Editing a minibinder against N-acetylmuramidase

The starting design is a 69-residue minibinder that lays its first two helices against a mostly helical patch near the C-terminus of a bacterial N-acetylmuramidase. Nonpolar side chains fill the middle of the interface, with charged ones at either end. Structures and outcomes here are all computed: the effect of each edit is inferred from a predicted complex, with nothing measured.

Target sequence: MADFLQAFESMIRNEGGYKLHSVEGDRGGMTYAGIARNFHPNWPGWAAIDRGDIPDSELVRQFYRMNFWTPIRGDNITSQEVARNVFDFAVNAGVATSVRLAQIVSGATPDGKIGPKTLAALNTIDPEKFVLAFALAKLARYRDIVTKDRTQQKFLLGWINRTLREAA

Starting design: SDLRRAFFDFAQDLTDRLRDDPDGRRTLASLFPKFVRIFVRFLEKSGSISPDDRRLLADVLDLYSRFSR

Predicted complex (target, then binder):
Amino acid sequence: MADFLQAFESMIRNEGGYKLHSVEGDRGGMTYAGIARNFHPNWPGWAAIDRGDIPDSELVRQFYRMNFWTPIRGDNITSQEVARNVFDFAVNAGVATSVRLAQIVSGATPDGKIGPKTLAALNTIDPEKFVLAFALAKLARYRDIVTKDRTQQKFLLGWINRTLREAA
Amino acid sequence: SDLRRAFFDFAQDLTDRLRDDPDGRRTLASLFPKFVRIFVRFLEKSGSISPDDRRLLADVLDLYSRFSR
Repeated sequence: MADFLQAFESMIRNEGGYKLHSVEGDRGGMTYAGIARNFHPNWPGWAAIDRGDIPDSELVRQFYRMNFWTPIRGDNITSQEVARNVFDFAVNAGVATSVRLAQIVSGATPDGKIGPKTLAALNTIDPEKFVLAFALAKLARYRDIVTKDRTQQKFLLGWINRTLREAA
Repeated sequence: SDLRRAFFDFAQDLTDRLRDDPDGRRTLASLFPKFVRIFVRFLEKSGSISPDDRRLLADVLDLYSRFSR
């Protein structure tokens, strides 16, 4: 069965580690370890940050476990690489979006809800085939996003580079 | 099927978007080999390479060759 800590450590490196920053004009506001305060004002780590302290890293792990790993049912996915890919994309694009894409790739109904049939599909598909197909499906999605909203074209090359790197 | 069509559409669209950008040519030259490799490996894991798959791959490689000249 897939291990959350392995997926989390990979994901947190891609998020830039345990850094505090604010990006001017970013809807998310103050951000620590990829956790945006405007979207998650009740995250308990903010108390430490408000004191000028470093939040306990377990609070960061609990955030990603509860908001992303548990909803994709990562503990019930057999392949580490399948779970890691679904998890990583869920962090960037949302749980429902990632699950829907995973369903398309694995031949399950693409309703964005990870039930027993979806888990069976994810656990039956060849993991290497899944990773390659999931990468291609993400690229197709990014193309569609930019086609529909040209203001996002400036992000396209970054999204492509990340996807190709992760599939290699 | 749908992923194969998406692959070609993506390659065409990327080439069109980067055609007239000098930095885009360098970016495209870096991205296409990786993109083609991912697609070829996907076809291999799918168990067969159909005549349609060969034609699609040839079209993408031709597109890349004409653009990168």

Each variant is built on, and compared with, the working design, meaning the best one so far. Edits always refer to binder residues.

The first variant is R41M/S46M, in helix 2. R41 forms a salt bridge with target E128 and rests against L132, while S46 only grazes target K129. Looking at this pair, the predicted binding verdict is unfavorable. The variant cannot be placed reliably on the target. Methionine cannot form the salt bridge, but either edit could be responsible.

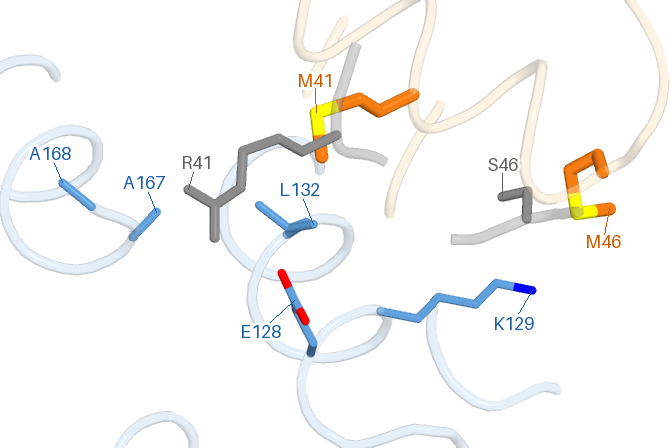
R41M/S46M laid onto the earlier pose near target E128, K129 and L132, with old side chains gray, new ones orange and target residues blue. Each close-up shows one of several predicted models, with close polar atoms joined by dashes; the discussion ignores those that don't recur across predictions.

K34R changes a helix 2 lysine that lies against target L164. It appears inconsequential for predicted binding and is not kept. Arginine makes the same contact, probably because both residues offer a long aliphatic stem.

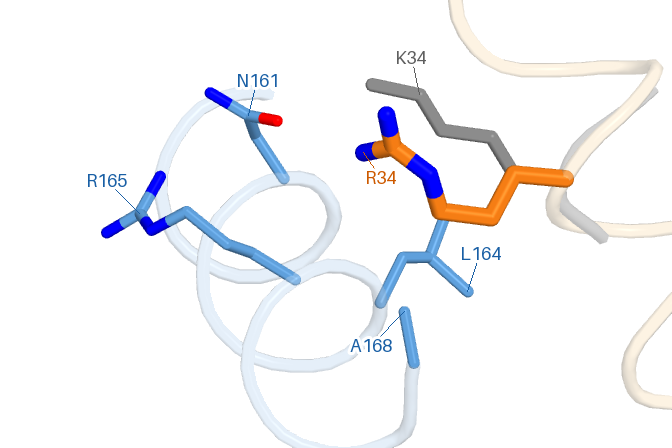
K34R beside target N161, L164 and R165.

R41K alters only the arginine that meets target E128 and L132. This edit weakens predicted affinity, and no dependable pose emerges. Charge alone is evidently insufficient in this design, where arginine's reach or broad guanidinium group may help.

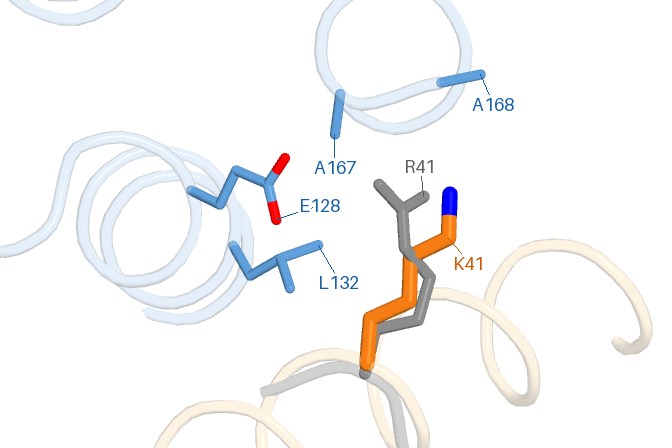
R41K near target E128 and L132.

F10V/K45Y edits both helices. F10 sits against target L139, R143 and I160, and K45 pairs with target D126 and E128 while touching K129. The computed verdict on binding is unfavorable, and the binder's placement becomes uncertain. A smaller central side chain and the loss of a positive charge are both plausible causes.

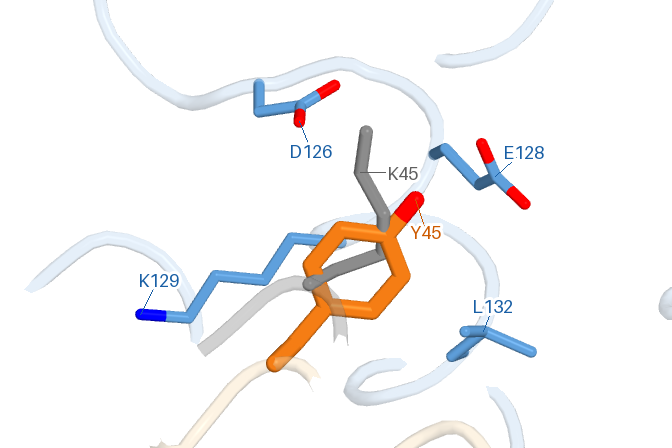
K45Y, from F10V/K45Y, near target D126, E128 and K129.

L18A/S46T changes a helix 1 leucine touching target L157, and the serine at the fringe of target K129. The pair appears detrimental to predicted binding, leaving no trustworthy pose. Alanine may be too short to reach L157, and branched threonine may suit the helix poorly. The effects cannot be separated.

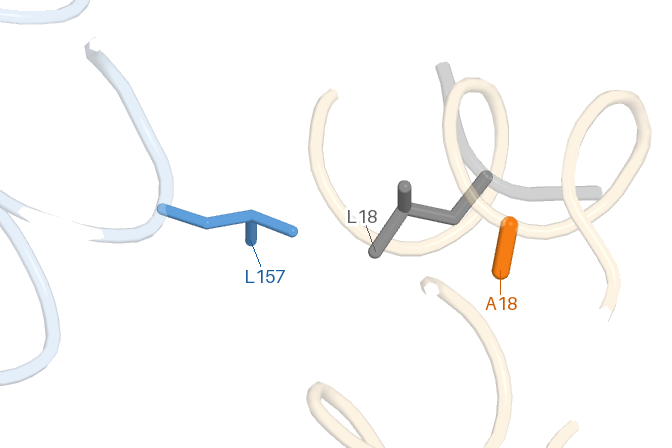
L18A, from L18A/S46T, beside target L157.

F10L/A29R replaces the phenylalanine on target L139, R143 and I160, along with a helix 2 alanine that has no stable target contact. Modelled affinity stays about as it is, and neither edit is kept. L10 retains L139 and R143 but loses I160, and R29 does not engage the target. Leucine seems to supply enough nonpolar bulk in this setting.

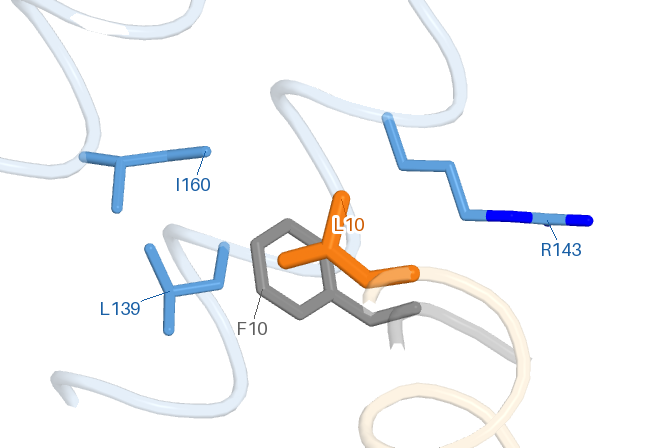
F10L, from F10L/A29R, with target L139, R143 and I160.

D13W changes a helix 1 aspartate that lies against target R143. The predicted verdict on binding is strongly favorable, and this becomes the working design. W13 keeps R143 and also reaches V146 and L156. Elsewhere, binder F7 gains target L139, while binder L31 leaves target L164. The broad indole ring probably covers nonpolar surface that aspartate could not.

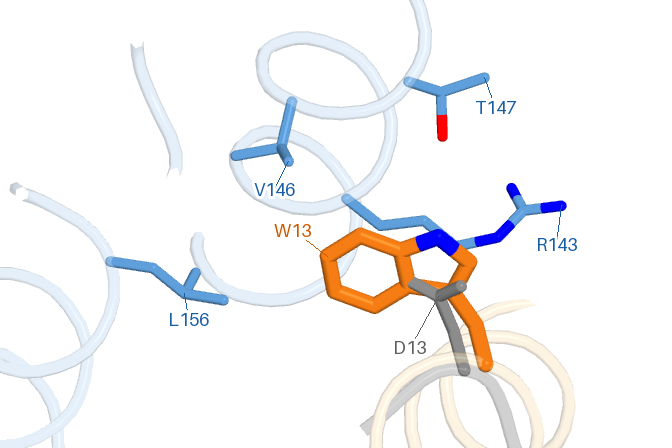
D13W among target R143, V146, T147 and L156.

L31T/R41L edits helix 2, where L31 now touches target I160 and R41 still meets E128 and L132. The pair appears neutral for predicted binding and is not carried forward. The pose shifts: T31 hydrogen-bonds to target N161 and touches L164 and R165, while L41 has no lasting contact. Binder W13 and L28 pick up target I160, though W13 loses V146. New contacts may offset the lost ones, so the R41 salt bridge is not indispensable in every setting.

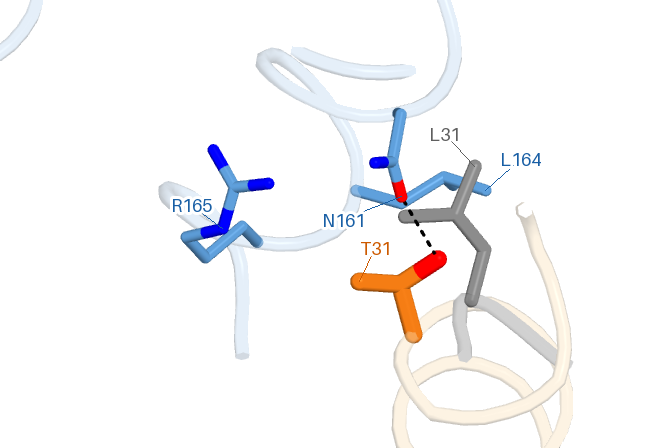
L31T, from L31T/R41L, near target N161, L164 and R165, with the old binder laid onto the new pose.

S46Y replaces the serine that just brushes target K129. It sharply weakens predicted affinity, and no reliable pose remains. A bulky ring may crowd this edge of the site, which would fit the earlier setbacks involving larger residues here.

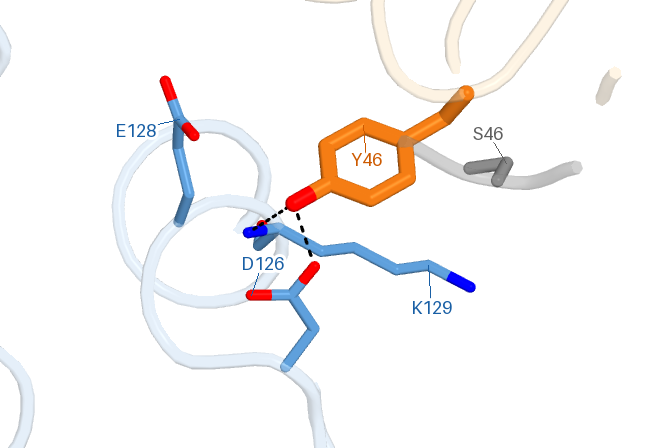
S46Y near target D126, E128 and K129.

R17E/V36I makes an edit in each helix. R17, which began against target V146, T147 and Q153, now sits near target R150, a like charge. V36 has no stable target contact. The predicted binding verdict is favorable, and both edits join D13W in the working design. E17 forms a salt bridge with R150, while I36 stays off the target. Turning repulsion into attraction is the likeliest explanation, although neither edit is tested alone.

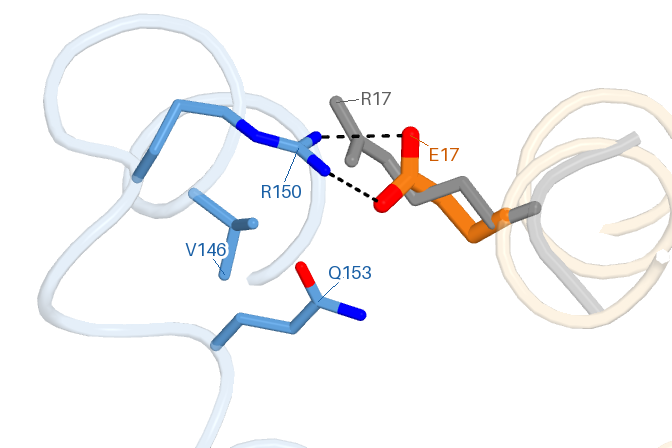
R17E, from R17E/V36I, with target V146, R150 and Q153.

L14H changes a helix 1 leucine resting on target I160. It appears highly detrimental to predicted binding. H14 makes no steady contact, and binder L31 also leaves I160, moving to N161 and L164. A polar ring is probably a poor cover for this hydrophobic spot.

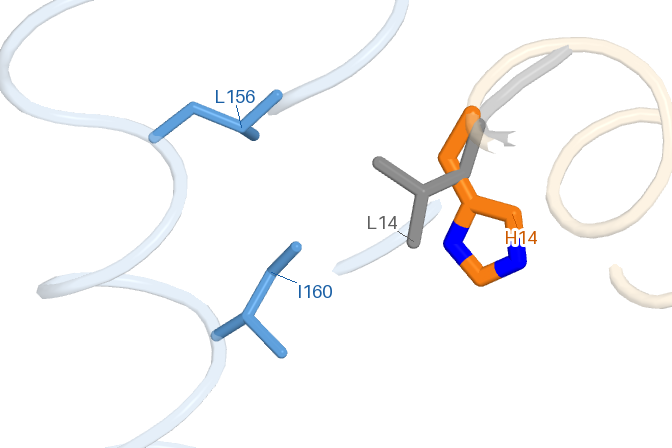
L14H beside target L156 and I160.

F7M replaces a helix 1 phenylalanine lying on target L136 and L139. Computed affinity falls. M7 keeps L136 but trades L139 for A140. Binder F35 gains target L136 and loses I160, while binder L3 and F42 lose target A137 and L132, respectively. The rigid ring may support the surrounding packing better than a flexible chain.

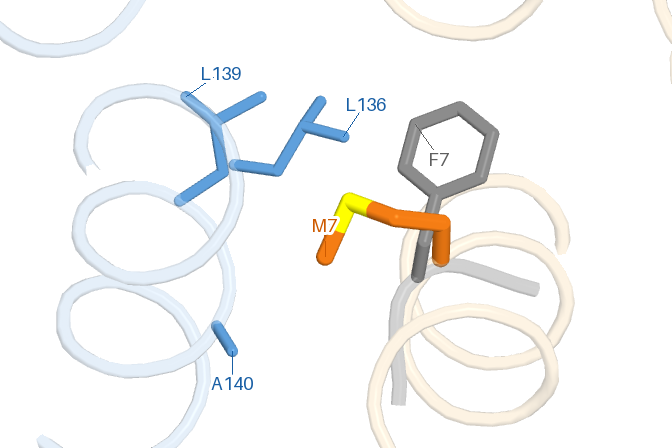
F7M with target L136, L139 and A140.

R41Y/K45N replaces both helix 2 residues that form salt bridges with target E128, and which also touch L132 and K129, respectively. The predicted verdict on binding is strongly unfavorable, with no credible placement of the binder. Removing both positive charges from this acidic edge is a likely cause, though tyrosine's bulk could contribute.

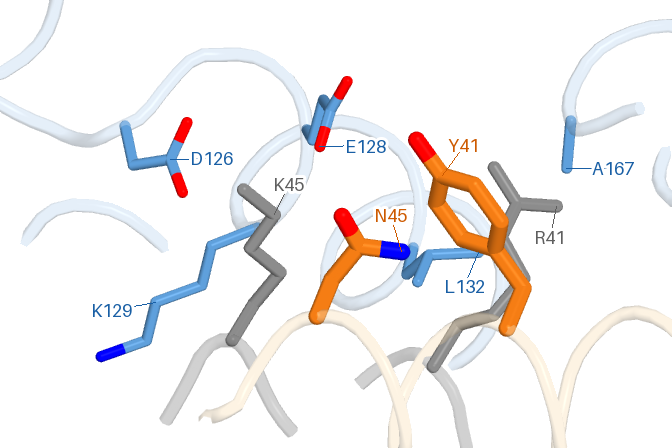
R41Y/K45N near target D126, E128, K129 and L132.

W13M changes the tryptophan spanning target R143, V146 and L156. It appears detrimental to predicted binding. M13 holds R143 and L156 but misses V146. Binder L14 and F35 both lose target I160, although binder L18 and L31 regain L157 and L164. This suggests that the ring's breadth matters as well as its hydrophobicity.

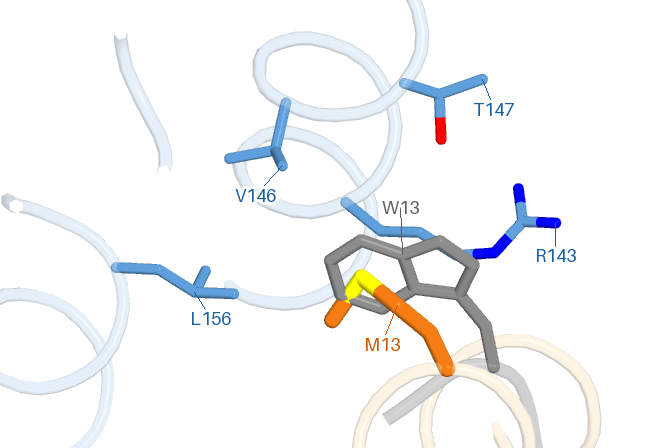
W13M among target R143, V146, T147 and L156.

F10L is now tried alone, with F10 lying on target L139 and I160. It greatly weakens predicted affinity. The pose shifts, and L10 touches L136, L139, A140 and R143 but not I160. Binder L31 also loses I160, and binder K34 loses target L164. The same edit was tolerated earlier alongside A29R, so its effect seems to depend on context, perhaps because the newer interface relies more on the phenyl ring.

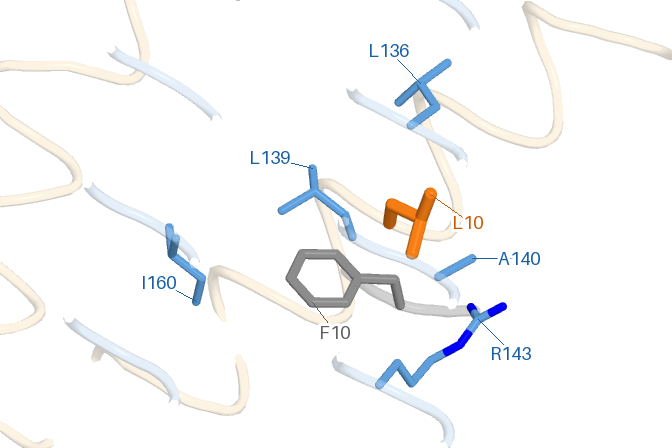
F10L with target L136, L139, A140, R143 and I160.

R4P changes a residue near the start of helix 1 that has no stable target contact. The predicted binding verdict is favorable, and the edit is kept. P4 does not engage the target either, so contacts do not explain the gain. Proline is often tolerated in a helix's first turn and might steady it.

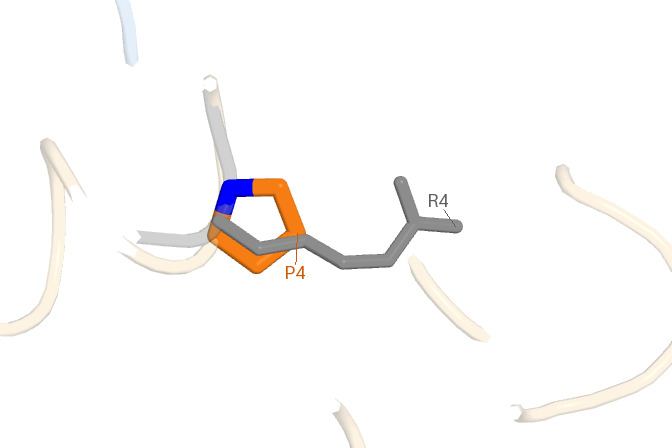
R4P, with no target residue close enough to be drawn.

The best design overall carries R4P, D13W, R17E and V36I. It is predicted to bind far better than the starting design, and its interface is modelled with confidence.

Final design: SDLPRAFFDFAQWLTDELRDDPDGRRTLASLFPKFIRIFVRFLEKSGSISPDDRRLLADVLDLYSRFSR

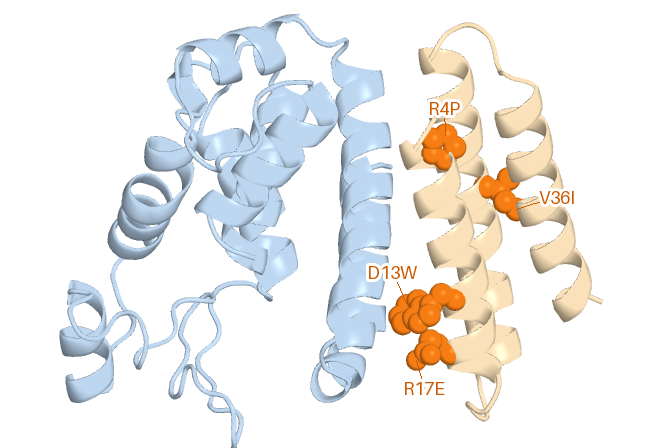
The whole final complex, with the target pale blue, the binder pale orange and side chains that differ from the start as orange spheres.

Against this target, the predictions favor a broad hydrophobic face over target L132, L136, L139, I160 and L164. Binder F7, F10 and L14 supply it from helix 1, supported by L3, and L31, F35, I38 and F42 supply it from helix 2, although L3, F35, I38 and F42 are never varied. Position 13 does best with a large aromatic side chain spanning target R143, V146 and L156.

At the edges, the predictions favor complementary charge: glutamate at binder position 17 facing target R150, and R41 and K45 facing the acidic D126 and E128 region. Position 34 accepts lysine or arginine, and proline is favored at position 4 for reasons that remain unclear. The changes to avoid are smaller or more flexible replacements for the helix 1 aromatics, a polar ring at position 14, bulk at position 46, and the loss of both positive charges facing target E128.